# Substitutions in a minibinder against sirohydrochlorin cobaltochelatase

The starting design is an 82-residue helical minibinder that rests its second and third helices against sirohydrochlorin cobaltochelatase from Euryarchaeota. All structures and binding outcomes here are computational estimates, and none has been measured.

Target: MEALVLVGHGSKLPYSKQTVTEVADKIRAKGQFEVVEVGMMEFNHPTIPEAIQKVIDMGYKKIVVTPVFLAPGNHTERDIPTILGLLDEECHDENCDCHNHGHAHSHEHGHDHAHGHAHSHGDPMDIPEDVEIIYRKPMGADDRVIDIVLDRAKGL

Starting design: GSEEIREKLRELLEWMRENEEVDDKEKLYKFYDIVADAWSQATEEQRKALLSIIEKVDEAPEEEQYEVLEELISEALEQGLL

A model of the two together, with the target as the first chain:
């Protein structure tokens, strides 16, 4: 069975964590995953590494990571992949033959750069080699999202 | 309900004062987390006070934000606003 880790943005305000937690509770009630945890990008706990480490410690070897975001952005395309060790742009190594289509699996851990921003998502976490991370896309303009937006516009 | 957030904030205040070596950013994050976790059980007056604290902390220079937070939580607890 797979473990699910939902990723929320986080906020100084309470609403981000409240909403992702409610989503997690509803997903648990569907019974499709044995464990559902939440990891927060900023401002809140658990952080993404804490949430993933928790499910690793429970013995799960296959972890689905799903951002609860509407649109792609720096968080989904850079920050979360960096934490998960999935980016390989600077470390296009010459020796790693785990490449999916002939290029090596990324091991880069030197591209997290200083900036004056408040954030804590720069360094890759240590993930055991026998643990598979399956990173999924944000919601996007899915037809179901459109239905939700129309409902809210109608006061439903 | 409303007593739970007061207890958590008293514990946070004590913890922050006892743990000078912990990064100020982590102390701020624990406060934001407590607010999020207790929000549904907070009274309207508590919510208003907490939002005011968040706003005032956010307005302060980064290096002062922990000190501002600690003072505001302490004052709010003493005055019964939380």
């Amino acid at each position: 069975m797979e473990a699910l880790v939902l990723v929320g943005h986080g906020s100084k305000l309470p609403y981000s964590k409240q909403t992702v937690t409610e989503v997690a509770d509803k997903i648990r009630a569907k019974g499709q995953f044995e464990v559902v945890e939440v990891g927060m990008m900023e401002f809140n706990h658990p952080t993404i590494p804490e949430a993933i480490q928790k499910v690793i410690d429970m013995g799960y070897k296959k972890i689905v990571v799903t951002p609860v975001f509407l649109a792609p952005g720096n968080h989904t395309e850079r920050d979360i992949p960096t934490i998960l060790g999935l980016l390989d742009e600077e470390c296009h190594d010459e020796n790693c033959d785990c490449h999916n289509h002939g290029h090596a699996h990324s091991h880069e851990h030197g591209h997290d750069h200083a900036h004056g921003h408040a954030h804590s998502h720069g360094d890759p976490m240590d993930i055991p080699e026998d643990v598979e991370i399956i990173y999924r896309k944000p919601m996007g303009a899915d037809d179901r999202v459109i239905d939700i937006v129309l409902d809210r516009a109608k006061g439903l | 309900g409303s007593e739970e957030i007061r207890e958590k904030l008293r514990e946070l205040l004590e913890w922050m004062r006892e743990n000078e070596e912990v990064d100020d950013k982590e102390k701020l994050y624990k406060f934001y987390d407590i607010v999020a976790d207790a929000w549904s059980q907070a009274t309207e007056e508590q919510r208003k006070a907490l939002l005011s604290i968040i706003e005032k902390v956010d307005e302060a220079p980064e290096e002062e934000q922990y000190e501002v937070l600690e003072e505001l939580i302490s004052e709010a607890l003493e005055q019964g606003l939380l």

On binder helix 2, V35, A36 and W39 gather around target P14, while D33 and D37 form salt bridges with target K17. Binder Y29, Y32 and D33 meet the target's F43–H45 loop. From helix 3, I54 covers target K12 and L13, and D58 pairs with K12. This design is the current lead as the trials begin.

## Trial 1: K25S + Y32L

Binder K25 touches target A118, and Y32 lies against target K12 and F43. Computed binding goes down sharply, and no reliable pose emerges. Leucine may be too short to bridge the ring's two partners, though K25S could contribute.

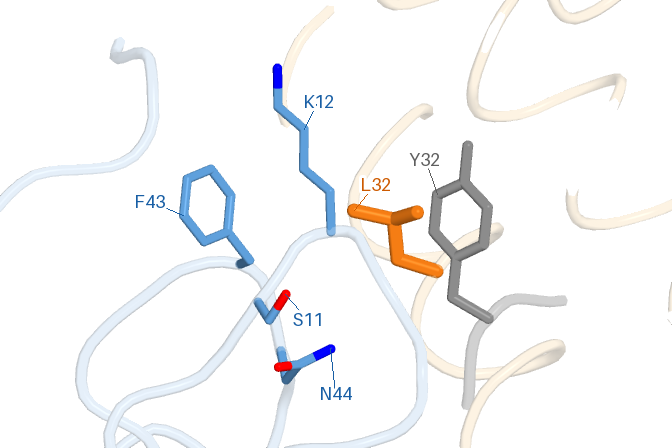
Y32L near target K12 and F43, with the old side chain gray, the new one orange and target residues blue. Only one of the repeated predictions is pictured each time, with dashes for its possible hydrogen bonds; the text follows the consensus of the predictions, so the two can differ.

## Trial 2: A36W + I54W

Binder A36 sits against target P14 and K17, and I54 against K12 and L13. The pair comes out far behind in the prediction, with the binder's placement uncertain. Two bulky indole rings probably crowd surfaces that were already in contact.

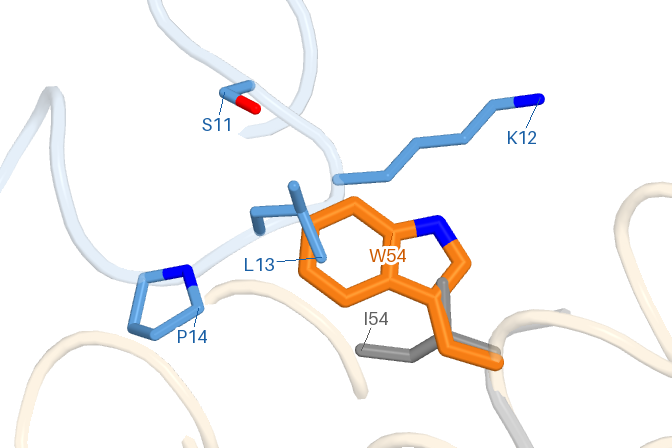
I54W laid onto the earlier pose, beside target K12 and L13.

## Trial 3: I5V + Y29N + K30Y

Binder Y29 contacts target F43, while I5 and K30 have no steady partner. The modelled interface improves, making this the current lead. N29 still meets F43, V5 makes no lasting contact, and Y30 now rests on target H45. That ring contact is a plausible source of the gain, but it is not isolated.

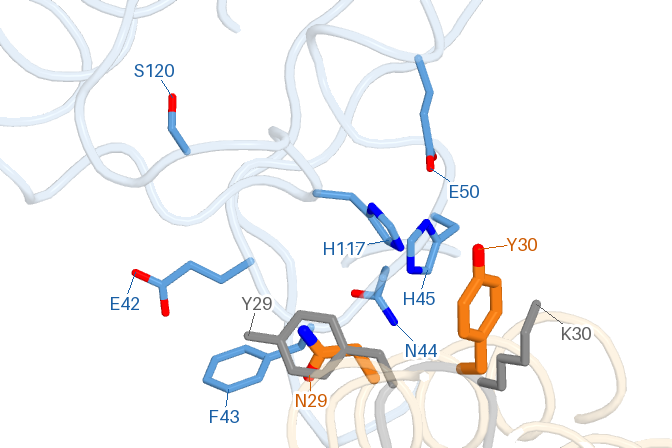
Y29N and K30Y near target F43, N44 and H45.

## Trial 4: Y30P + Y32M + S40L

Binder Y30 rests on target H45, Y32 spans K12 and F43, and S40 grazes Q18. The combination is predicted to impair binding severely and yields no dependable pose. Proline lacks a backbone NH and may distort helix 2, while methionine gives up a flat packing surface.

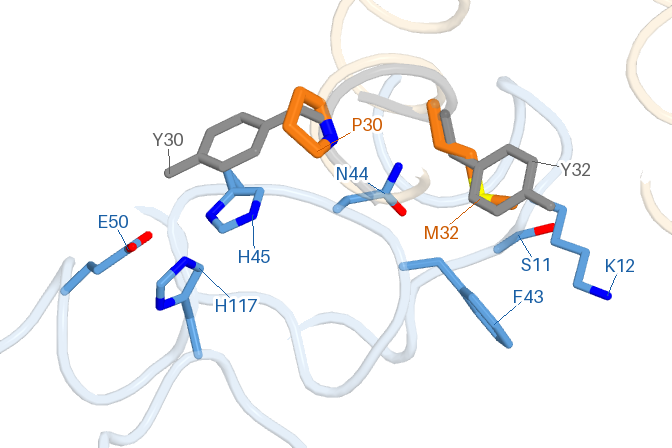
Y32M and Y30P laid onto the earlier pose, near target K12, F43 and H45.

## Trial 5: K25R + D33P + A36D

Binder K25 now has no steady partner. D33 pairs with target K17, touches N44 and hydrogen-bonds to the H45 backbone, and A36 meets P14 and K17. The modelled interface deteriorates badly, leaving the docking unresolved. A mid-helix proline and a carboxylate pressed against nonpolar P14 are both likely liabilities.

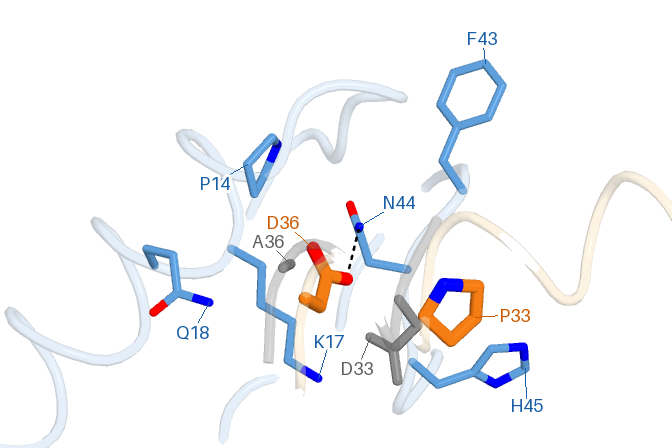
A36D and D33P near target P14, K17, N44 and H45.

## Trial 6: Y32W + I54Y

Binder Y32 and I54 share target K12, also touching F43 and L13 respectively. Computed binding drops steeply, and the prediction settles on no clear pose. Enlarging both residues may leave too little room around K12.

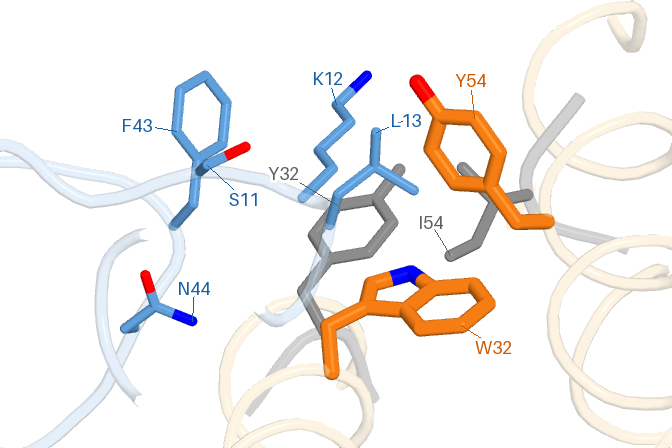
Y32W and I54Y near target K12, L13 and F43.

## Trial 7: N29S + Y30K

Binder N29 contacts target F43, and Y30 contacts H45. The variant comes out behind in the prediction. S29 hydrogen-bonds to the F43 backbone and to H45, but K30 finds no stable partner. The new bonds apparently do not make up for the lost packing.

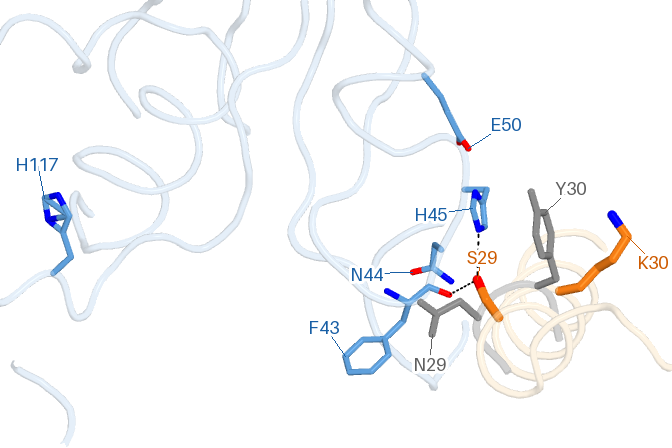
N29S and Y30K beside target F43 and H45.

## Trial 8: E26L + V35D + I54A

Binder E26 has no regular partner, V35 touches target P14, and I54 covers K12 and L13. Computed binding goes down heavily, with no trustworthy pose. Aspartate puts charge against a nonpolar ring and alanine removes hydrophobic surface, either of which could be costly.

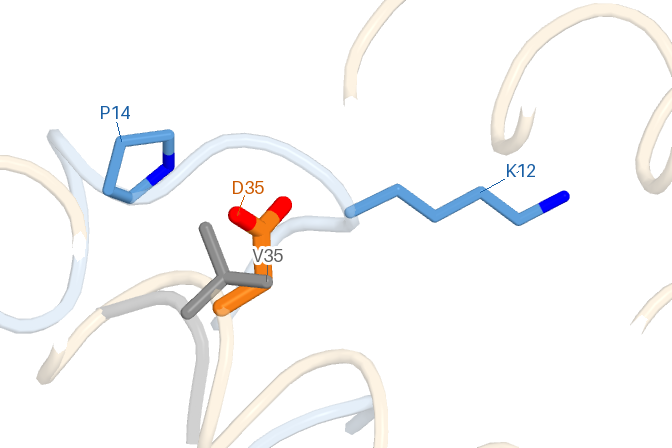
V35D near target K12 and P14.

## Trial 9: Y30E + E67A

Binder Y30 lies on target H45, while E67, on helix 4, makes no steady contact. The pair is predicted to improve binding and becomes the current lead. E30 hydrogen-bonds to H45, suggesting that this histidine accepts a polar partner as well as a ring. A67 has no target partner, although an indirect effect is possible.

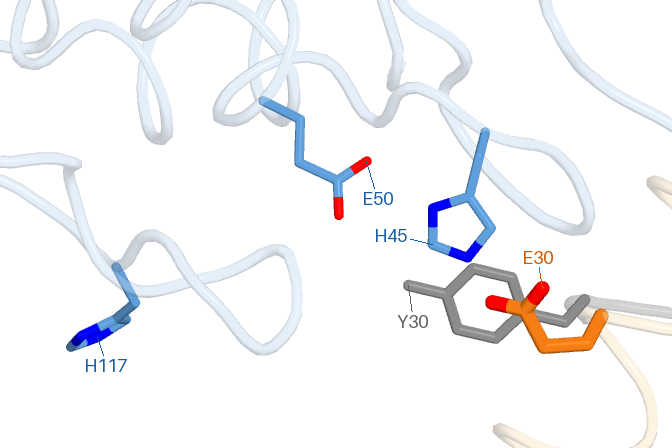
Y30E near target H45, E50 and H117.

## Trial 10: V35I + L51Y

Binder V35 sits on target P14, and L51 only brushes L13, P14 and Y15. The modelled interface deteriorates greatly. I35 keeps P14, and Y51 packs against L13 and hydrogen-bonds to Y15, but binder W39 loses its contact with Y15. The added bulk seems to disturb existing packing.

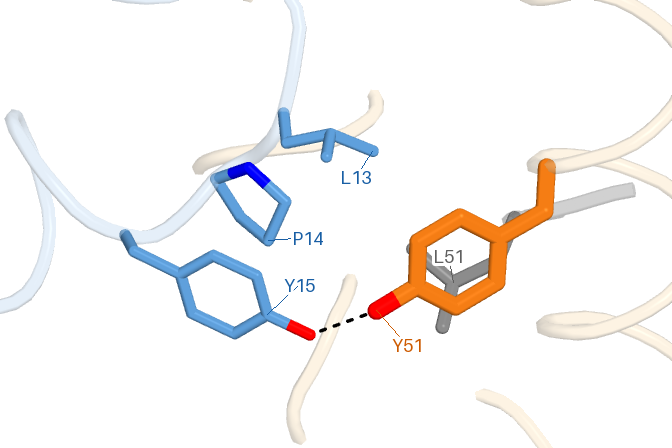
L51Y beside target L13, P14 and Y15.

## Trial 11: E30Y + D33S + I34A

Binder E30 hydrogen-bonds to target H45, D33 engages K17, N44 and the H45 backbone, and I34 has no steady partner. Computed binding goes up, and this becomes the current lead.

Y30 packs against H45 again, and binder E26 gains a hydrogen bond to it. S33 keeps only the backbone bond, and A34 has no target partner. Giving H45 both a ring and a carboxylate may outweigh the lost salt bridge, though no single substitution can be credited.

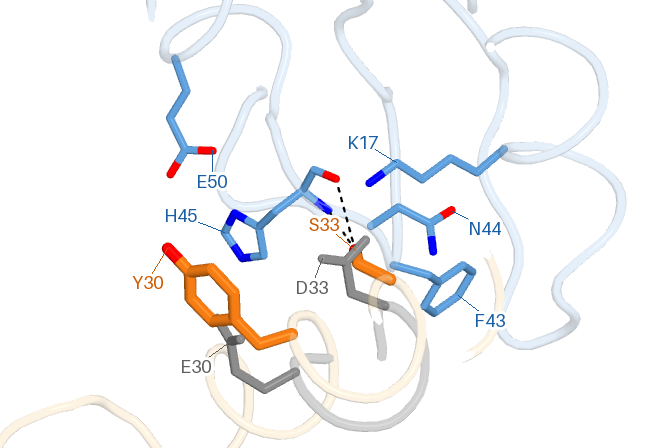
D33S and E30Y near target K17, N44 and H45.

## Trial 12: N29Y + A36M + D37Q

Binder N29 meets target F43, A36 meets P14 and K17, and D37 forms the remaining salt bridge to K17. This set falls far behind in the prediction and lacks a convincing pose. The starting design accommodated Y29, so crowding by methionine or loss of the D37 charge is the likelier cause.

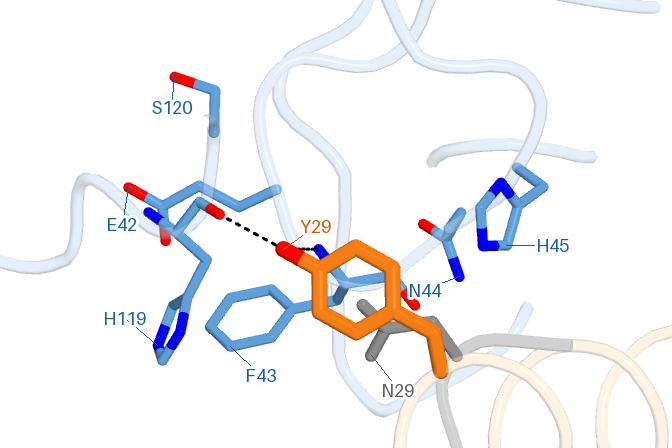
N29Y near target E42, F43, N44 and H45.

## Trial 13: Y30S + A36V

Binder Y30 contacts target H45, and A36 contacts P14 and K17. The pair is predicted to impair binding greatly. S30 has no steady partner, and although V36 keeps both contacts, binder D37 loses its salt bridge to K17. Serine is probably too short, and branched valine may nudge K17 aside.

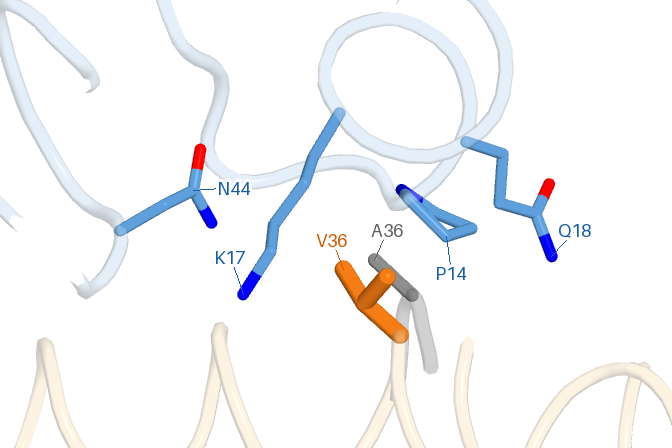
A36V near target P14, K17 and Q18.

## Trial 14: Y30R + S33E + I54D

Binder Y30 rests on target H45, S33 bonds to its backbone, and I54 covers K12 and L13. Computed binding falls sharply, and the binder cannot be placed with confidence. Aspartate is a poor chemical match for L13, but with three new charges the cause stays open.

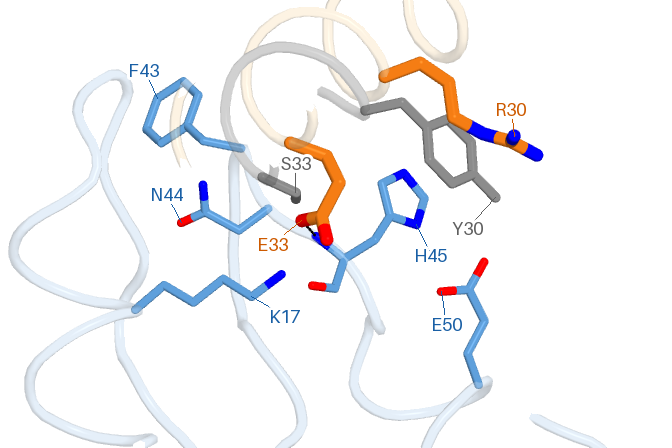
S33E and Y30R near target K17, N44 and H45.

## Trial 15: K25H + Y30L + A36G

Binder K25 grazes target A118, Y30 lies on H45, and A36 meets P14 and K17. The modelled interface deteriorates. H25 brushes target H117, L30 keeps H45, and binder S33 gains contact with N44, but G36 only skims P14, K17 and Q18. Losing alanine's methyl group may loosen both the packing and the helix.

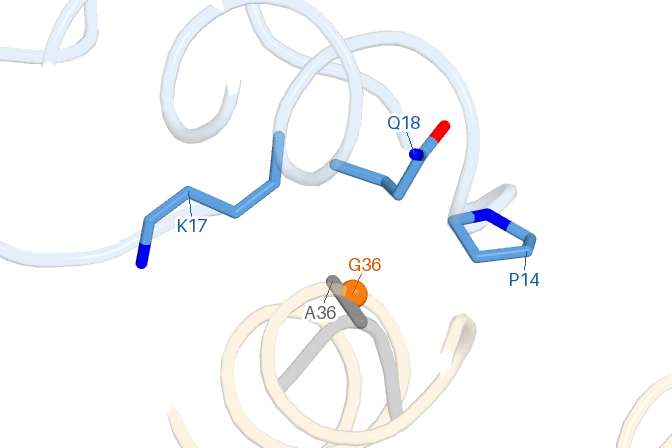
A36G near target P14, K17 and Q18.

## Trial 16: N29E + D37E + I54R

Binder N29 touches target F43, D37 pairs with K17, and I54 covers K12 and L13. The variant comes out far behind in the prediction.

All three keep their partners, with E29 adding a hydrogen bond to H45 and E37 adding packing against K17. Binder S33 also reaches K17, while E26 trades its H45 hydrogen bond for packing. These contacts do not explain so large a loss, although R54 may repel target K12.

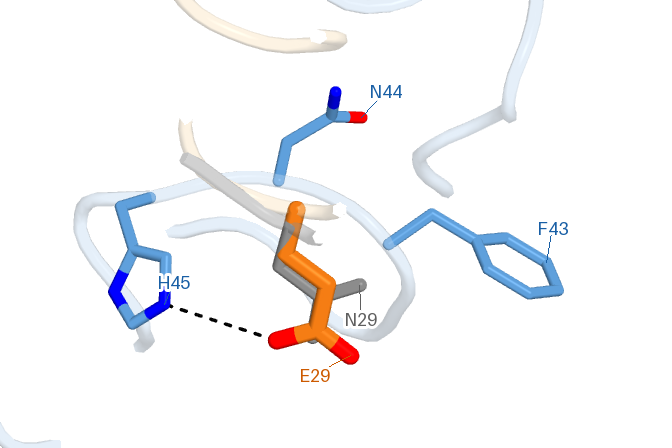
N29E beside target F43, N44 and H45.

## The final design

The best design overall comes from trial 11 and carries I5V + Y29N + K30Y + D33S + I34A + E67A. Its predicted binding is far better than the start's, and its interface is modelled with confidence.

Final design: GSEEVREKLRELLEWMRENEEVDDKEKLNYFYSAVADAWSQATEEQRKALLSIIEKVDEAPEEEQYAVLEELISEALEQGLL

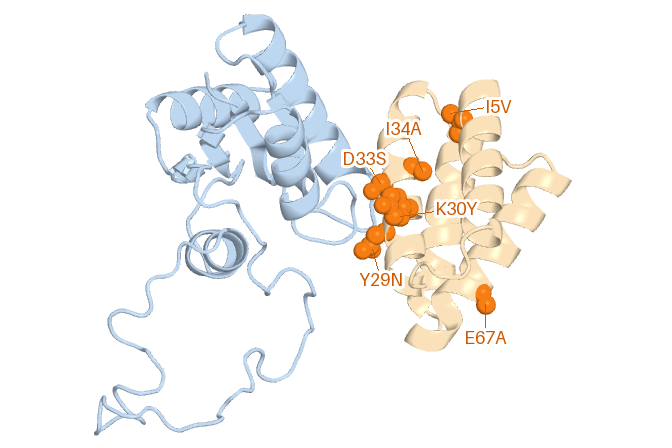
The whole final complex, with the target pale blue, the binder pale orange and side chains that differ from the start as orange spheres.

## What this target wants

The predictions favor keeping the original packing around target K12–Q18: binder Y32 against K12 and F43, V35 and a small A36 against P14, W39 across P14, Y15 and Q18, and a medium-sized hydrophobic I54 over K12 and L13. Every variant changing position 32, 35, 36 or 54 falls behind, though always with other substitutions alongside. Acidic D37 and D58 complement target K17 and K12.

The predicted gains accompany changes around the target's F43–H45 loop. The favored arrangement places binder N29 against F43 and gives H45 a ring from Y30, a hydrogen bond from E26 and a backbone hydrogen bond from the small, polar S33. Glutamate also appears workable at position 30.

The predictions argue against proline in helix 2, added bulk at positions 36, 51 or 54, charge at 35, 36 or 54, and stripping packing surface from 32, 36 or 54. They also caution against judging a design by its new hydrogen bonds, which can appear even as computed binding goes down.